Biochemist: The target is a DUF3489 domain-containing protein from Rhodobacterales: MTNTDIQTANGVSATKAVSPKTTRAAQLRQMLTRKSGATIAQIQLAFAWQPHTARAAISSLRKAGAVVERSDTPKGSVYRIVQEDVPQ

The starting nanobody, numbered sequentially along its chain, is: EVQLVESGGGLVRAGGSLRLSCAASLRSSGLAINSAGWFRQDPGKEREFVAAIRISDGSTSYPDSVKGRFTISKDNARNAVYLQMNNLKPEDTAVYYCAVLFIYIYSGSLEAYWGQGTQVTVSS

This is the structural model for those sequences.
């Protein structure tokens, strides 16, 4: 609902999403938290990055404490953040 | 399903130009193009990044090997992406693959689709 009304946030008629705009690192973390994860090529496309930039961004997530798992598939390595087990 | 149609490859002499096209055909609603790019591959070598563009803000990226010679652009009305390749060199010879990253609008999921590839050959 709130994610659709960012453009015209003046005092006239705007309803603004009041959430911090995410950084590239936060966007990458969100991307890698998905069940499917992402390959280096997908990360490069998503952010318009060179491959070394994509790999450096993954390394930075790991240094910040994210558990990033790599799985090798016939189409390439897939990176995914392994979430802590949290019983529902 | 998504279909990508690549065109524009061929044989050109060194110093020449080619324009590659990649048109996306979307059958259903609920998908949007998030990003697009071009990769290339020589036989027996790893696939090399060539260019990417984010649709939302138009930001682009190129490796040093093609920077200043290649330009990626988009045509939102046609759901198409282009690679203008100028001042071609023999080392640019490769199969060029279009890649498009789609976002499913209501789930936010991202999925990449790849073209079949088009041959570019640059003779000296």
């Amino acid at each position: 609902m709130t994610n659709t009304d960012i453009q015209t946030a003046n005092g006239v008629s705007a309803t603004k999403a009041v959430s911090p705009k995410t950084t590239r690192a936060a966007q990458l973390r969100q991307m890698l938290t998905r069940k499917s994860g992402a390959t280096i090529a997908q990360i490069q496309l998503a952010f318009a990055w060179q491959p070394h930039t994509a790999r450096a961004a993954i390394s930075s997530l790991r240094k910040a404490g994210a558990v990033v798992e790599r799985s090798d598939t016939p189409k390439g390595s897939v990176y995914r953040i392994v979430q802590e087990d949290v019983p529902q | 399903e998504v279909q990508l149609v690549e065109s524009g490859g061929g044989l050109v002499r060194a110093g020449g130009s080619l324009r590659l096209s990649c048109a996306a055909s979307l059958r259903s609603s609920g998908l949007a193009i998030n990003s697009a790019g071009w990769f290339r591959q020589d036989p027996g070598k790893e696939r090399e990044f060539v260019a990417a563009i984010r649709i939302s803000d138009g930001s682009t990226s190129y490796p040093d090997s093609v920077k200043g010679r290649f330009t990626i652009s988009k045509d939102n009305a046609r759901n198409a992406v282009y690679l203008q390749m100028n001042n071609l060199k023999p080392e640019d010879t490769a199969v060029y693959y279009c890649a498009v990253l789609f976002i499913y609008i209501y789930s936010g999921s991202l999925e990449a689709y790849w073209g079949q590839g088009t041959q570019v050959t640059v003779s000296s």

Structural biologist: All structures and binding effects discussed here are computed, not measured.

Biochemist: What does the binder mutation A52I do?

Structural biologist: Ala52, in CDR2, touches only the target's Ala48. The mutation is predicted to strengthen binding and enters the parent sequence. Isoleucine also reaches the target's Gln44 and Leu45, probably filling space that a methyl group leaves empty, while binder Ser61 gains a hydrogen bond to target Gln50.

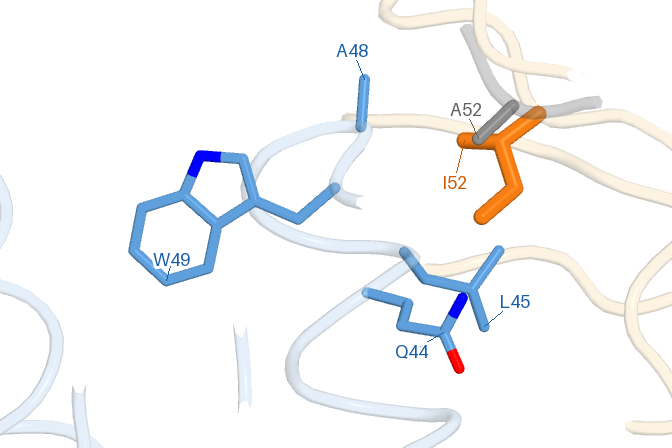
A52I beside target Gln44, Leu45, Ala48 and Trp49, with the old side chain gray, the new one orange and target residues blue. Throughout, dashed lines are the polar contacts of just the one model drawn; only those that persist from model to model count as bonds in the text.

Biochemist: What about I33L, N34F, L101T and A112D together?

Structural biologist: In CDR1, Ile33 has no lasting contact and Asn34 grazes the target's Leu45 and Ala46. In CDR3, Leu101 rests on that same pair and Ala112 on target Gln42. Binding is predicted to strengthen, so all four join the parent sequence. Phe34 lies against the target's Gln27, Ala46 and Phe47, Asp112 hydrogen-bonds to Gln42, Thr101 keeps only Ala46, and Leu33 stays uninvolved. The aromatic packing and hydrogen bond may both help, but neither is tested alone.

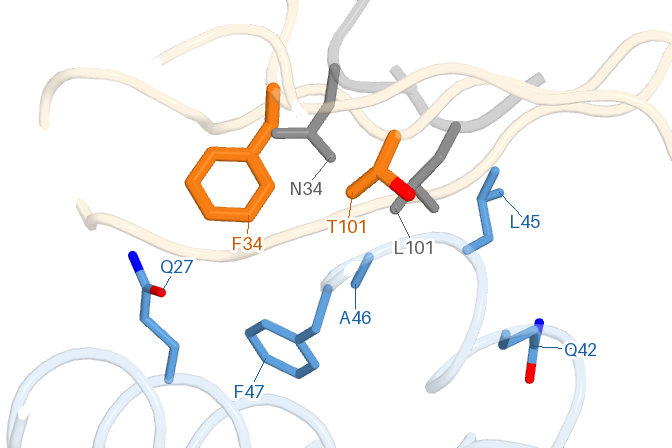
N34F and L101T with target Gln27, Gln42, Leu45, Ala46 and Phe47.

Biochemist: And the reversal, I52A?

Structural biologist: Ile52 spans the target's Gln44, Leu45 and Ala48. Shortening it is predicted to weaken binding, so isoleucine stays. Alanine retains only Ala48, and binder Phe49 loses target Gln50 and Pro51, suggesting that bulk here also supports neighboring contacts.

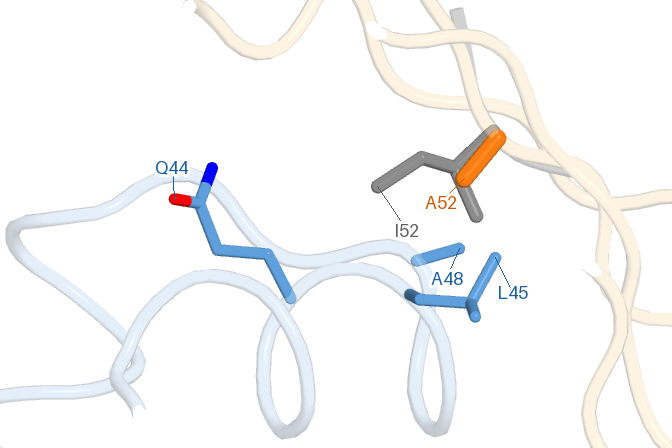
I52A with target Gln44, Leu45 and Ala48, the old binder overlaid on the new pose.

Biochemist: How does S61M fare?

Structural biologist: Ser61, in CDR2, touches target Ala48 and hydrogen-bonds to Gln50. Predicted binding is about the same, and serine stays. Methionine gives up both interactions but leans on Gln50, perhaps an even trade.

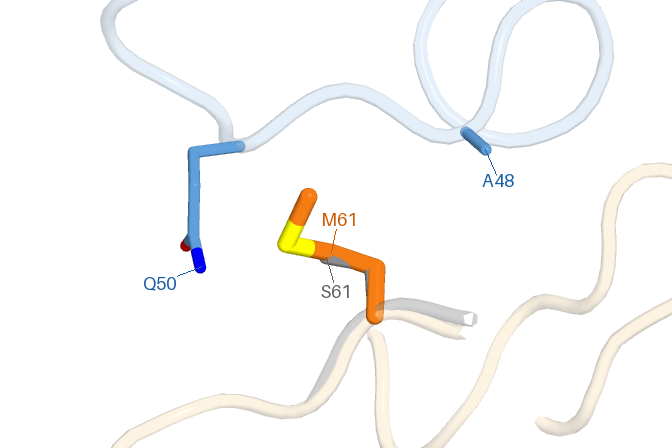
S61M with target Ala48 and Gln50, the old binder overlaid on the new pose.

Biochemist: What happens with A36T?

Structural biologist: Ala36, in CDR1, only brushes target Leu45. Threonine is predicted to weaken binding and is dropped. It hardly touches Leu45 either, but the pose shifts and binder Phe34 loses target Phe47. The branched side chain may disturb how the loop sits.

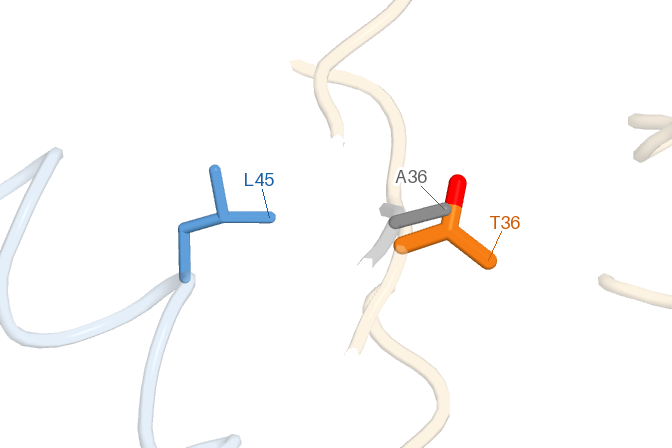
A36T near target Leu45.

Biochemist: Suppose we combine I52Y, R54Y, S61R and S109N?

Structural biologist: Ile52 and Ser61 hold the contacts described. Arg54, in CDR2, hydrogen-bonds to the backbone of target Phe47, near the like-charged Arg24, and Ser109, in CDR3, grazes target Gln30. The set is predicted to weaken binding greatly and is discarded. No reliable pose emerges. Larger side chains at 52 and 61 might crowd the interface, but no single mutation can be blamed.

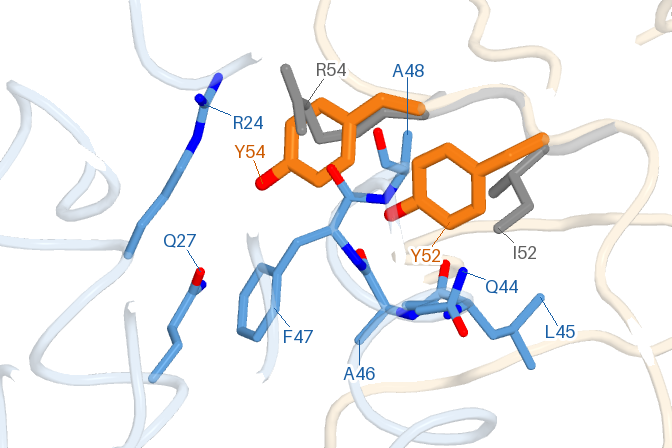
I52Y and R54Y overlaid on the parent's pose, with target residues including Arg24, Leu45, Phe47 and Ala48.

Biochemist: And G37S, R54H, D57E and S61F?

Structural biologist: Besides Arg54 and Ser61, these replace Gly37 in CDR1 and Asp57 in CDR2, which skim the target's Leu45 and Arg24, respectively. Much weaker binding is predicted, so the parent sequence stands. The binder cannot be placed with confidence, leaving no contacts to explain why.

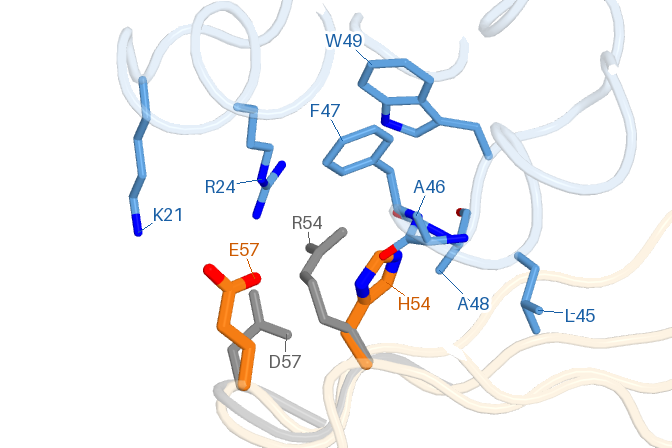
R54H and D57E overlaid on the parent's pose, with target residues including Lys21, Arg24, Phe47 and Ala48.

Biochemist: What of S35K, A36G, R54S and S61I?

Structural biologist: The newcomer is Ser35, in CDR1, which hydrogen-bonds to the backbone of target Leu45 and touches Ala46. The combination is predicted to weaken binding and is set aside. In a shifted pose, Lys35 bonds to Ala46's backbone instead, Ser54 loses contact, and Ile61 keeps only Ala48. Binder Phe34 leaves the target's Ala46 and Phe47. Those losses apparently outweigh a new salt bridge from binder Glu46 to target Arg55.

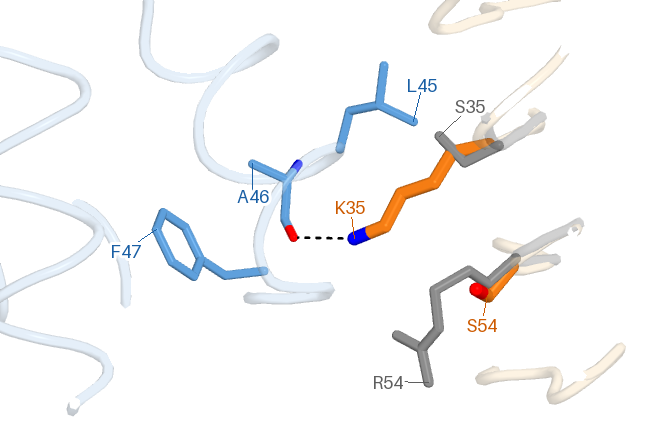
S35K and R54S with target Leu45, Ala46 and Phe47, the old binder overlaid on the new pose.

Biochemist: How about G37Y, R54V, S107T and L110F?

Structural biologist: Along with Gly37 and Arg54, this changes two CDR3 residues: Ser107, whose backbone hydrogen-bonds to target Gln30, and Leu110, which rests on target Phe47. It is predicted to weaken binding sharply and is not kept. No dependable pose appears. Every variant replacing Arg54 has fared worse, though always with other mutations present.

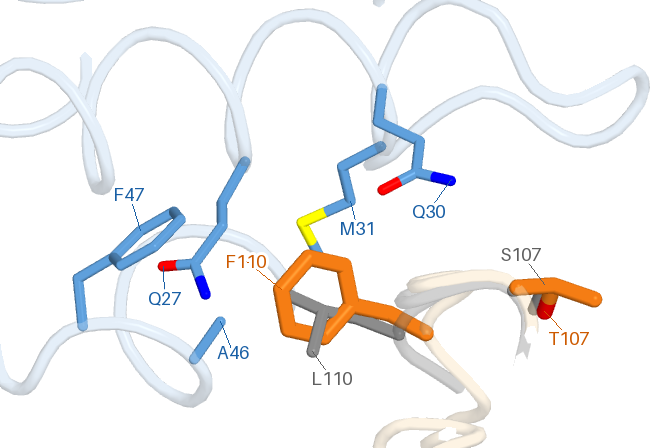
L110F and S107T overlaid on the parent's pose, with target Gln27, Gln30, Met31, Ala46 and Phe47.

Biochemist: What comes of I52L, G108P, S109I and D112E?

Structural biologist: Ile52 covers its three target residues, Gly108 and Ser109 graze target Gln30, and Asp112 bonds to target Gln42. Predicted binding hardly changes, and the parent sequence remains. Leucine preserves isoleucine's contacts, while Pro108 and Ile109 stay marginal. Glu112 adds a salt bridge to target Arg34, perhaps offset by binder Ser61 losing its bond to target Gln50.

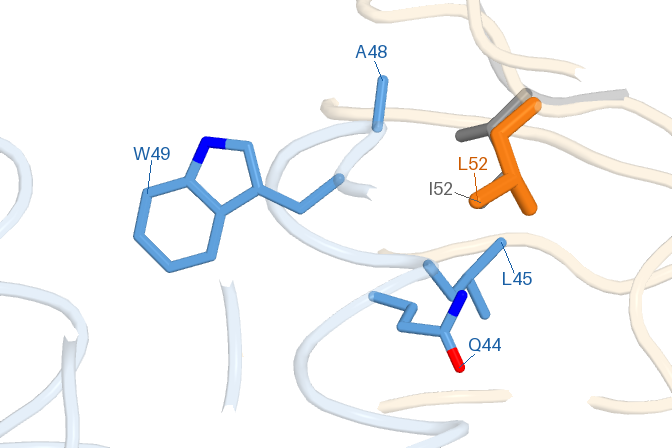
I52L with target Gln44, Leu45, Ala48 and Trp49.

Biochemist: And L31M, A36G and I52A?

Structural biologist: Leu31, in CDR1, makes no steady contact, Ala36 brushes target Leu45, and Ile52 packs as before. Binding is predicted to stay about level, and none is adopted. The pose shifts and Ala52 again keeps only target Ala48. Since I52A alone did worse, the other mutations may compensate, but their contacts don't show how.

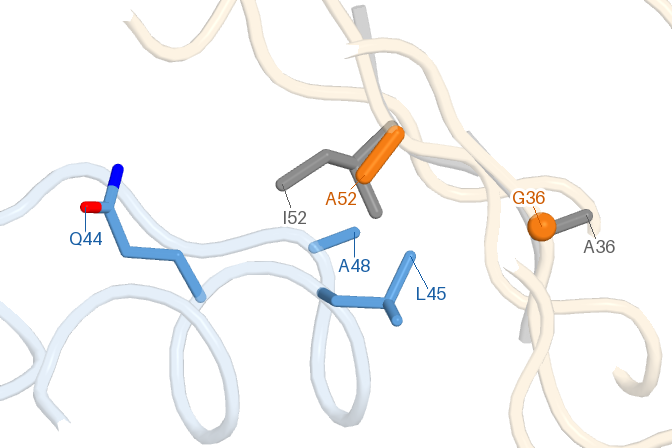
I52A and A36G with target Gln44, Leu45 and Ala48, the old binder overlaid on the new pose.

Biochemist: What do S61D, S107R, S109T and D112E do?

Structural biologist: Ser61, Ser107 and Asp112 hydrogen-bond to the target's Gln50, Gln30 and Gln42, respectively, and Ser109 skims Gln30. This round is predicted to weaken binding substantially and is rejected. The binder shifts, Arg107 and Thr109 make no lasting contact, and Ile52 loses target Leu45. Asp61 still bonds to Gln50, while Glu112 reaches target Arg34 but leaves Gln42. One salt bridge seemingly cannot repay several lost contacts.

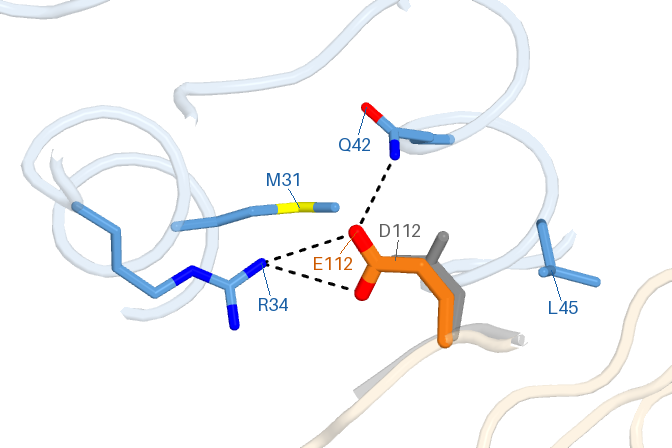
D112E with target Met31, Arg34, Gln42 and Leu45, the old binder overlaid on the new pose.

Biochemist: What about G30D, S109R and E111D?

Structural biologist: Gly30, in CDR1, has no steady contact, while Ser109 and Glu111, in CDR3, graze the target's Gln30 and Arg34, respectively. These are predicted to strengthen binding, and all three enter the parent sequence. Arg109 lies against Gln30, Asp111 forms a salt bridge with Arg34, and Asp30 stays uninvolved. The shorter acid may position its charge better, though its share cannot be separated.

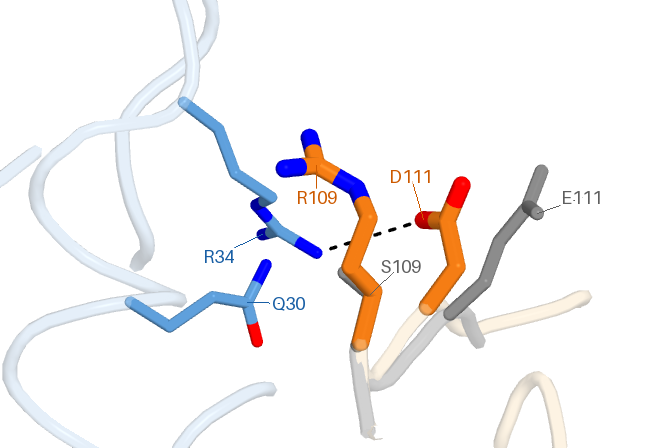
E111D and S109R with target Gln30 and Arg34, the old binder overlaid on the new pose.

Biochemist: And A32Q, S35D and I52V?

Structural biologist: Ala32, in CDR1, has no lasting contact, Ser35 bonds to target Leu45's backbone, and Ile52 reaches target Gln44, Leu45 and Ala48. The prediction is far weaker binding, so the parent sequence holds. The pose moves, Gln32 makes no steady contact, Val52 misses Gln44, and Asp35 loses the hydrogen bond. Unlike serine, charged aspartate cannot donate one to a backbone carbonyl, which may contribute.

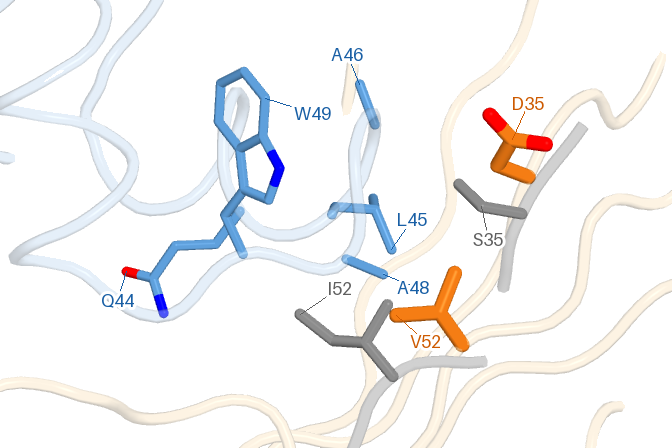
I52V and S35D with target Gln44, Leu45, Ala46, Ala48 and Trp49.

Biochemist: What does S59N change?

Structural biologist: Ser59, in CDR2, scarcely meets target Ala48. The mutation leaves predicted binding essentially unchanged and is not retained. Asparagine is equally peripheral, so the position probably matters little.

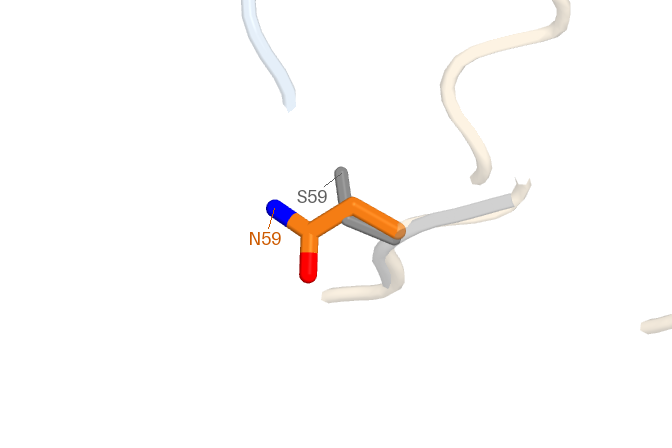
S59N, with no target residue close enough to be drawn.

Biochemist: And A99V?

Structural biologist: Ala99, in CDR3, sits against target Leu45. Valine is predicted to weaken binding severely, so alanine stays. Val99 still touches Leu45, but the pose shifts: binder Thr101 loses target Ala46, and binder Leu110 loses target Gln27 and its backbone bond to Gln30. There is probably no room for two extra methyl groups.

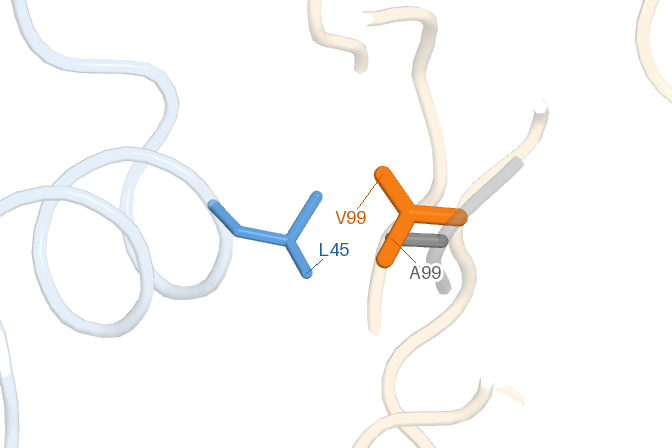
A99V against target Leu45.

Biochemist: Which design is best overall?

Structural biologist: The one carrying G30D, I33L, N34F, A52I, L101T, S109R, E111D and A112D. It has a confidently modelled interface and is predicted to bind far more strongly than the start: EVQLVESGGGLVRAGGSLRLSCAASLRSSDLALFSAGWFRQDPGKEREFVAIIRISDGSTSYPDSVKGRFTISKDNARNAVYLQMNNLKPEDTAVYYCAVTFIYIYSGRLDDYWGQGTQVTVSS

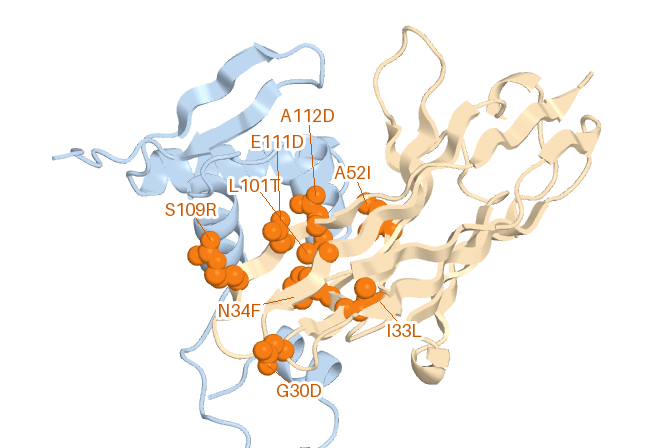
The final complex, with the target pale blue, the binder pale orange and side chains that differ from the start as orange spheres.

Biochemist: What does this target want from a binder?

Structural biologist: The predictions favor close, largely nonpolar packing around the target's Leu45, Ala46, Phe47 and Ala48. On the binder, that means isoleucine or perhaps leucine at 52, a small residue at 99, and Phe34 and Leu110 against target Phe47, with framework Phe39 and Phe49 extending the surface.

Polar contacts complete the favored design: binder Ser35 bonds to target Leu45's backbone, Ser61 and Tyr62's backbone to target Gln50, and Asp111 and Asp112 pair with target Arg34, Asp112 also bonding to Gln42. The predictions argue against branched side chains at binder positions 36 and 99 and, less firmly because those mutations came in groups, against charging position 35 or replacing Arg54.